Mutating a nanobody against an HPt domain-containing protein

The target is an HPt domain-containing protein from Flavobacteriales, possibly just one domain of it. Its site spans helices and a short loop, and mixes hydrophobic side chains with polar and charged ones.

Target sequence: MVKTTYKHIDLNSLRENTFGNIPIEREIMHLFIDMVEDYIAILDKELPNKNWQELYDATHKIKPNVSMFGIYSLESIIVELENSFRNEENLERIEETAYVVLCAFKEIKEEVQLELNSMQNE

Starting nanobody, 124 residues: QVQLQESGGGLVQPGGSLRLSCAASGFTISDYDMSWVRQAPGEGREWVSGISSRNGSTDYADSVKGRFTIARDNVKNTLYLLMDSLKSDDTAVYYCAKLNVLDFLVSGGELFSWGQGTQVTVSS

Backbone model:
């Protein structure tokens, strides 16, 4: 049996909360992908426009999902980014930090899509 | 306020039948995926059956397929589990559960809202 290890996500927590129910996991993953796409779109649009409130709101919304999908590598950086948007602090580094987060979420979207594809073949 | 009240449990002989009910208040039952989850003594919770809000499609754990039927009555705002051909392995507390995927993902809240449970005991 081959176990898939992802760069970012760890699905143990999700599976504990869903009692291993595949249909529920699929629904959560589909909705998470939609949320990630929205977040990526907001970062792409609003960073050049410096719309700090919109950026804060979007980052705040996605933050709980970092823990649920076991994305431990992003736990501290997502909080740092959220605070920077909220307080309009660290503006010299805010775009660099946001870019790191943006690239990570693009990779996370791919990982969740791969997992969804593997669940459909079972 | 979301509330779920299970009833209809009891003691039955193997091969017997029971109907569990879950009266829902504080939300419209047809708007949410609803599930039955059970917990046998000394074990973790096991998902038993679910019904989709989207199209009413039903799904069952392999251990109960062909014996259990999930249904809902939208007029009474009530979820049912019809249990036939009961076995001793079906002995458990049965919980009604409302799935809260958006609250879970957006607010970090609990994935399920639970009732208090109803005891089903299958004993000869």
């Amino acid at each position: 049996m081959v176990k898939t290890t992802y760069k970012h996500i760890d699905l143990n927590s999700l599976r504990e909360n869903t009692f291993g129910n595949i249909p529920i996991e699929r629904e959560i993953m589909h909705l998470f992908i939609d949320m990630v796409e929205d977040y990526i779109a907001i970062l792409d649009k609003e960073l050049p426009n410096k719309n700090w409130q919109e950026l804060y709101d979007a980052t705040h919304k996605i933050k709980p999902n970092v823990s649920m999908f076991g994305i431990y590598s992003l736990e501290s950086i997502i909080v740092e980014l959220e605070n920077s948007f909220r307080n309009e602090e660290n503006l010299e580094r805010i775009e660099e930090t946001a870019y790191v987060v943006l690239c990570a979420f693009k990779e996370i979207k791919e990982e969740v899509q791969l997992e969804l594809n593997s669940m459909q073949n079972e | 306020q979301v509330q779920l009240q299970e009833s209809g449990g009891g003691l039955v002989q193997p091969g017997g039948s029971l109907r569990l009910s879950c009266a829902a208040s504080g939300f419209t039952i047809s708007d949410y995926d609803m599930s039955w989850v059970r917990q046998a003594p000394g074990e973790g919770r096991e998902w038993v059956s679910g019904i989709s809000s989207r199209n009413g499609s039903t799904d069952y754990a392999d251990s109960v397929k062909g014996r259990f039927t999930i249904a809902r009555d939208n007029v009474k705002n009530t979820l049912y589990l019809l249990m036939d051909s009961l076995k001793s392995d079906d002995t458990a507390v049965y919980y009604c559960a409302k799935l809260n995927v958006l609250d879970f993902l957006v607010s970090g809240g609990e994935l399920f809202s639970w009732g208090q449970g109803t005891q089903v005991t299958v004993s000869s």

All structures and binding effects described here are computed, not measured. Numbering runs sequentially along each chain and follows no antibody scheme.

At the start, the binder's CDR3 loop presents Leu99, Val101, Phe104, Leu105, Leu111 and Phe112 to the site, while framework residues Arg45, Trp47 and Trp114 meet the target's loop. Each mutant is made from, and compared with, the best design so far, called the incumbent.

It is through F104K that the binder is first modified, and its predicted affinity falls. Phe104 rests against the target's Asn17, Ile28 and Met68, whereas the lysine mutant cannot be placed reliably. A charge probably suits this largely nonpolar patch poorly. The starting design stays.

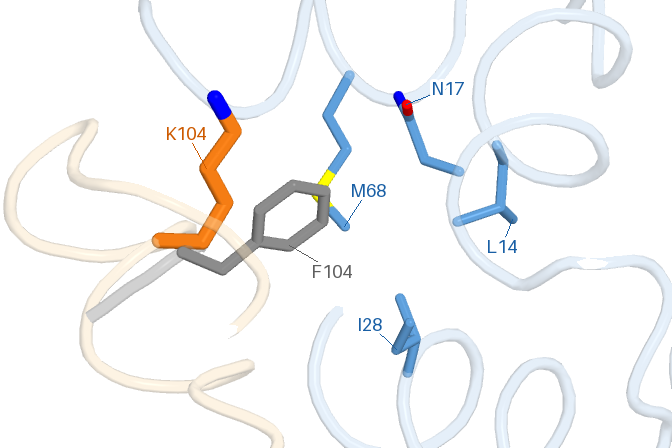
F104K beside target Leu14, Asn17, Ile28 and Met68, with the old side chain gray, the new one orange and target residues blue. Each close-up shows one of several predicted models, with close polar atoms joined by dashes; the text goes by what most predictions agree on, which may be fewer bonds.

As far as predicted binding goes, V106I is neutral. The binder's Val106 only grazes target Met35, Lys61 and Pro64, and isoleucine grazes the latter two. The added carbon seems to find no useful packing, and valine is kept.

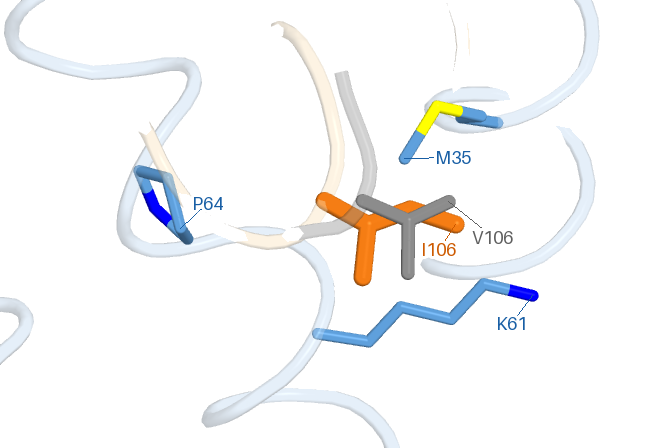
V106I with target Met35, Lys61 and Pro64.

Mutant L105Q/F112W leaves modelled binding about the same. Leu105 lies against target Ile28, Leu31, Met35 and Asn65, with a backbone hydrogen bond to Asn65; glutamine holds no lasting contact. Trp112 keeps phenylalanine's packing on target Phe19 and Ile24 and adds a hydrogen bond to the Asn17 backbone.

The pose also shifts. Binder Asp33 and Ser52 engage target Glu27 and binder Leu99 reaches Ile28, while Phe104 loses target Ile28 and Leu111 loses target Thr18. Gains may offset losses, but the two mutations cannot be judged separately, and neither is kept.

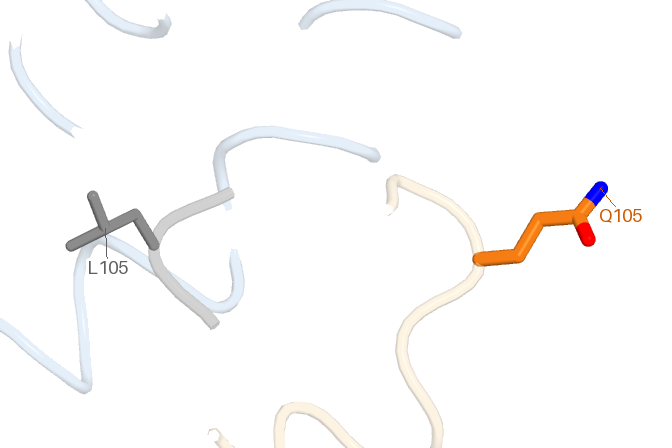
L105Q, with the old binder laid onto the new pose.

Here F104Y/V106L is examined, and predicted binding is enhanced. Tyr104 retains the ring's contacts with target Ile28 and Met68 and now hydrogen-bonds to Asn17. Leu106 settles against target Met35, which valine only brushed. Either the polar bond or the closer packing could be responsible. The double mutant becomes the incumbent.

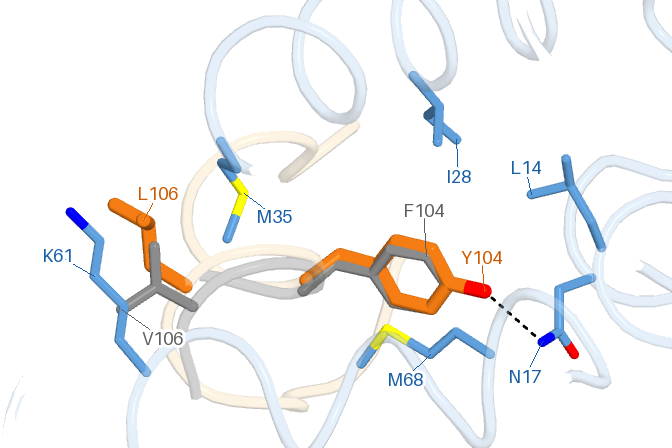
F104Y/V106L with target Leu14, Asn17, Ile28, Met35, Lys61 and Met68.

The binder is next modified through S52R, and its computed affinity holds steady. Neither serine nor arginine at this CDR2 position keeps a contact with the target, so the new charge apparently has no partner. The incumbent is unchanged.

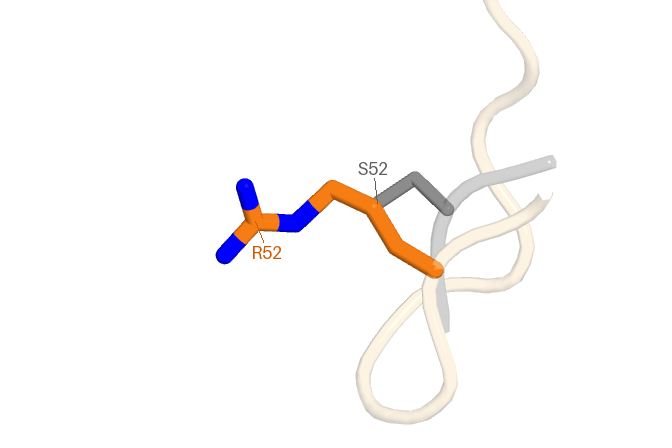
S52R in the binder.

For expected binding, L106T is neutral. Threonine gives up leucine's packing on target Met35 and merely skims Met35, Lys61 and Pro64. That packing therefore seems to matter little, which points tentatively to Tyr104 as the source of the earlier gain. Leu106 remains.

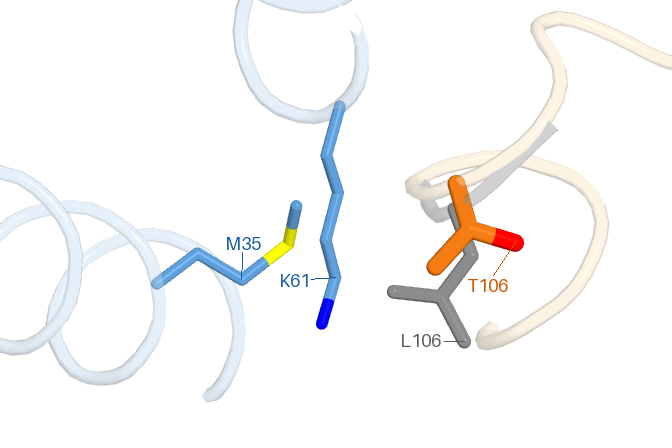
L106T with target Met35 and Lys61.

Mutant L111T shows diminished binding in the prediction. Leu111 sits against target Asn17, Thr18 and Ile28, and with threonine no dependable pose emerges. The shorter, more polar side chain probably cannot cover the same surface, and the mutation is dropped.

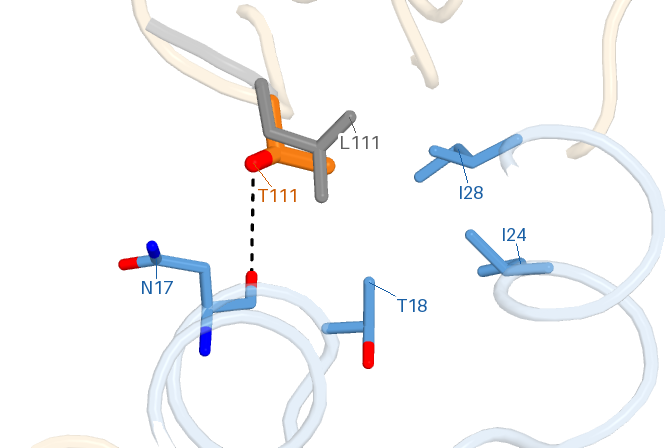
L111T with target Asn17, Thr18, Ile24 and Ile28.

Here S107T is examined, and computed binding is enhanced by it. Neither side chain at this CDR3 position touches the target consistently, so the contacts do not explain the gain. Thr107 joins Tyr104 and Leu106 in the incumbent.

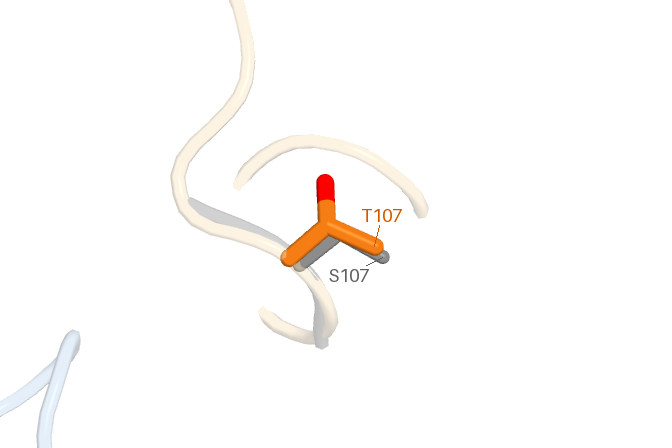
S107T in the binder.

When the binder is modified through L111H, its predicted affinity falls sharply. Leucine's packing on target Asn17, Thr18 and Ile28 gives way to a complex whose arrangement is uncertain. Histidine and threonine differ in shape but are both more polar than leucine, suggesting that this position needs a hydrophobic side chain. Leu111 stays.

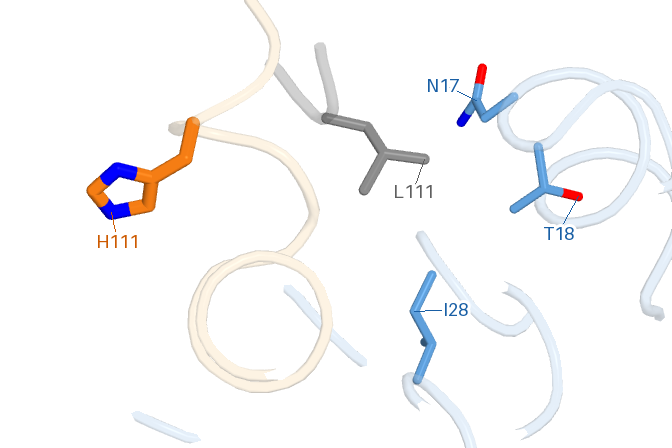
L111H laid onto the earlier design's pose, with target Asn17, Thr18 and Ile28.

As far as modelled binding goes, V101E is highly detrimental. Val101 contacts target Glu27, Ile28 and Leu31, and the mutant has no trustworthy pose. Glutamate would plausibly be repelled by Glu27 and poorly solvated beside the two hydrophobic residues. Valine is retained.

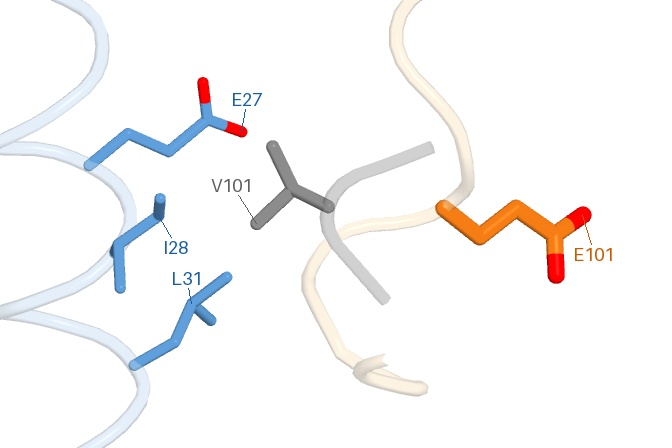
V101E laid onto the earlier design's pose, with target Glu27, Ile28 and Leu31.

Mutant D59G/Y104F has diminished predicted binding. In CDR2, glycine loses aspartate's faint contact with target Pro23. Phe104 packs against target Leu14, Ile28 and Met68 but lacks the hydroxyl for the hydrogen bond to Asn17. This fits a useful role for that bond, although glycine's flexibility could also contribute. Both mutations are discarded.

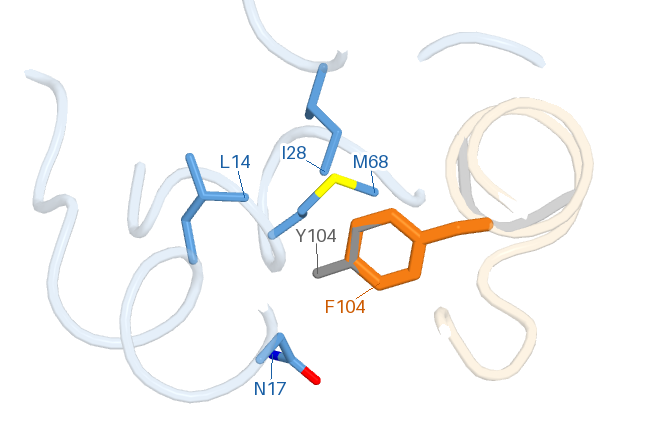
Y104F with target Leu14, Asn17, Ile28 and Met68.

Here F112Y is examined, and predicted binding is greatly enhanced. Phenylalanine lies against target Phe19 and Ile24. Tyrosine lies against Thr18 and Phe19, and hydrogen-bonds to both the Thr18 backbone and Asn21. A hydroxyl can donate and accept hydrogen bonds, which probably suits this polar edge of the target's loop.

Elsewhere, binder Trp47 gains a backbone-to-backbone hydrogen bond with target Phe19 and packing on Gly20, and binder Asp33 meets target Ile24. Val101 loses target Ile28, and Leu111 loses target Asn17. The benefit may thus include a closer fit of the framework to the loop. Tyr112 is carried forward.

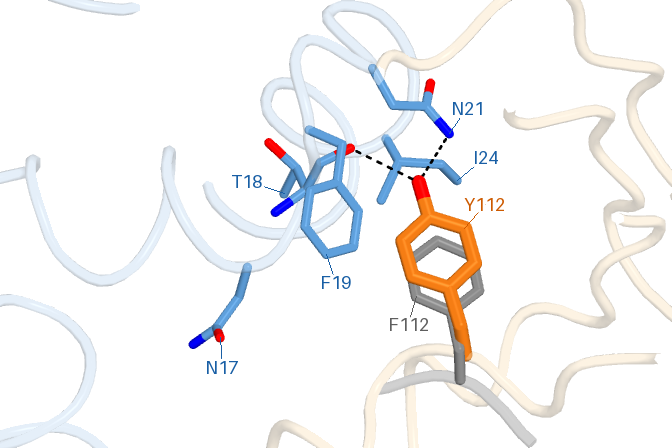
F112Y with target Asn17, Thr18, Phe19, Asn21 and Ile24.

It is through S52R that this new incumbent is modified, and expected affinity again holds steady. Serine has no stable contact, and arginine only just reaches target Pro23, which offers no charge to pair with. Ser52 stays.

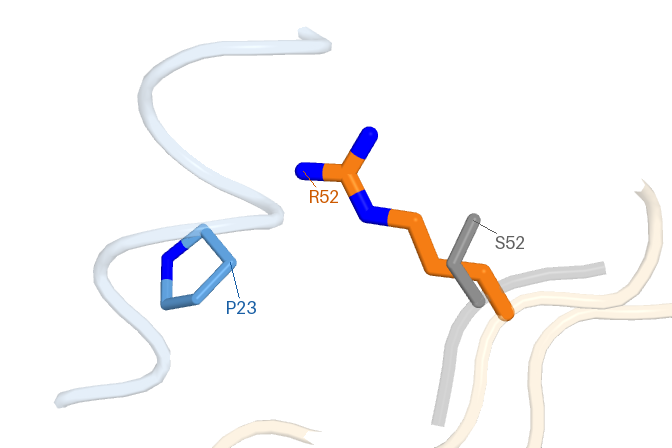
S52R with target Pro23.

For computed binding, L111T is strongly detrimental in this background. Leucine covers target Thr18 and Ile28; threonine instead touches Asn17 and hydrogen-bonds to its backbone. Binder Trp47 also loses target Pro23, and Leu105 loses target Met35. The new hydrogen bond apparently cannot repay the lost packing, so leucine is kept.

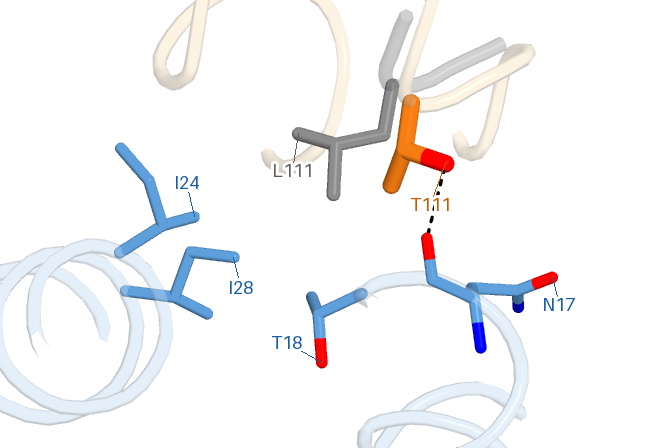
L111T with target Asn17, Thr18, Ile24 and Ile28.

Mutant D59T preserves predicted binding. Aspartate and threonine both rest on target Pro23, suggesting that this contact does not depend on a negative charge. The incumbent keeps Asp59.

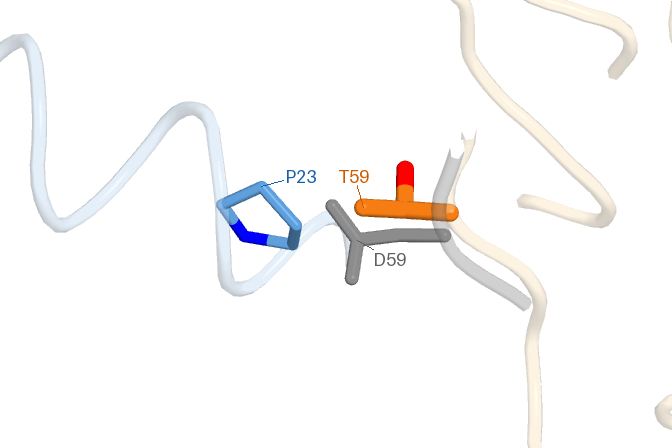
D59T with target Pro23.

Here Y104G/L106D is examined, and modelled binding is greatly diminished. In the incumbent, Tyr104 contacts target Leu14, Ile28 and Met68 and hydrogen-bonds to Asn17, while Leu106 leans on target Lys61. The mutant cannot be positioned with confidence. Removal of the ring is a likely cause, but the aspartate's share is unknown. Neither mutation is adopted.

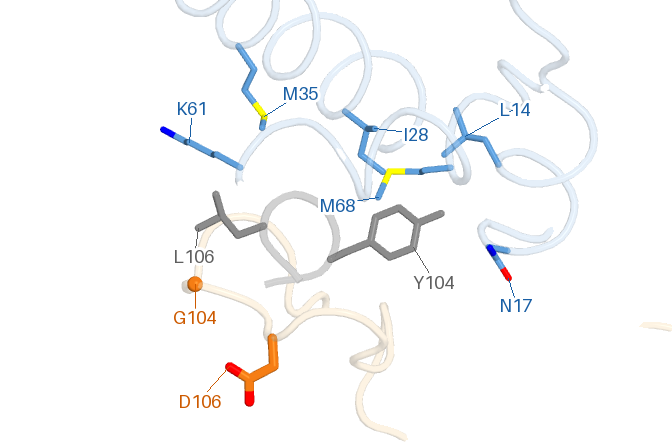
Y104G/L106D laid onto the earlier design's pose, with target Leu14, Asn17, Ile28, Met35, Lys61 and Met68.

The binder is modified through L105Y, and its predicted affinity falls. Like leucine, tyrosine touches target Leu31 and Met35 and bonds through its backbone to Asn65. It adds a hydrogen bond to the Leu31 backbone but loses target Met68, and binder Leu111 comes away from target Ile28. The larger ring probably disturbs the neighbouring packing. Leu105 remains.

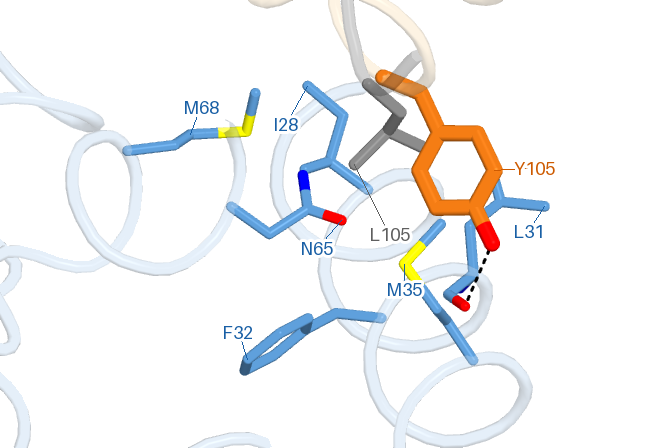
L105Y with target Ile28, Leu31, Phe32, Met35, Asn65 and Met68.

As far as predicted binding goes, V101F is severely detrimental. Val101 now sits against target Ile24, and the phenylalanine mutant yields no reliable pose. Together with the glutamate result, this suggests a space that suits a small nonpolar side chain, where hydrophobicity alone is not enough. Valine stays.

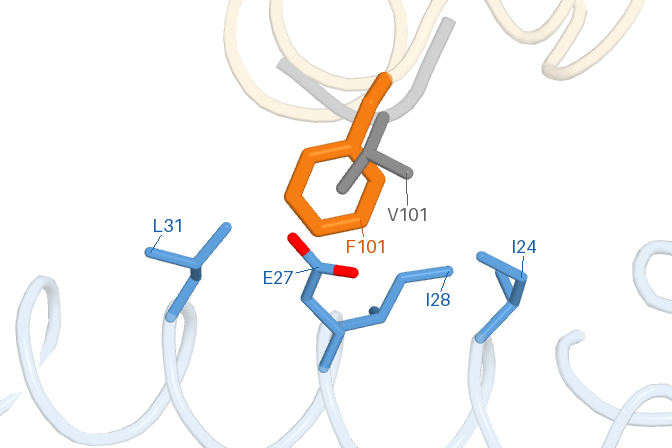
V101F with target Ile24, Glu27, Ile28 and Leu31.

The best design overall is F104Y/V106L/S107T/F112Y. It is predicted to bind far better than the starting nanobody, and its interface is modelled with confidence.

Final sequence: QVQLQESGGGLVQPGGSLRLSCAASGFTISDYDMSWVRQAPGEGREWVSGISSRNGSTDYADSVKGRFTIARDNVKNTLYLLMDSLKSDDTAVYYCAKLNVLDYLLTGGELYSWGQGTQVTVSS

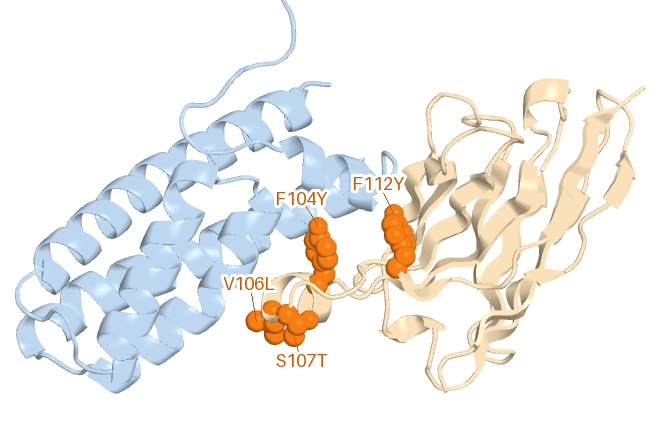
The final complex, with the target pale blue, the binder pale orange and side chains that differ from the start as orange spheres.

The predictions favor a binder whose CDR3 covers the target's helices with closely fitted hydrophobic side chains. They prefer a small valine at 101 against target Ile24, leucine at 105 against Leu31, Met35 and Met68 with its backbone bonded to Asn65, and leucine at 111 against Thr18 and Ile28.

They also favor tyrosine where a ring can pack and reach a polar partner. Binder Tyr104 covers target Leu14, Ile28 and Met68 while bonding to Asn17. Tyr112, which brings the largest predicted gain, lies on target Phe19 and bonds to the Thr18 backbone and Asn21. Around these, binder Arg45, Trp47 and Trp114 meet target Phe19, and Arg54 forms a salt bridge with target Glu27, although no mutant tests those positions. Threonine is preferred at binder position 107 for reasons the contacts leave open, while 52, 59 and 106 tolerate the single substitutions tried.

The predictions argue against lysine at 104 and probably any loss of its ring, against negative charge or bulk at 101, against tyrosine at 105, and against polar residues at 111. On this target, an added hydrogen bond appears to help when the side chain that makes it still fits and packs.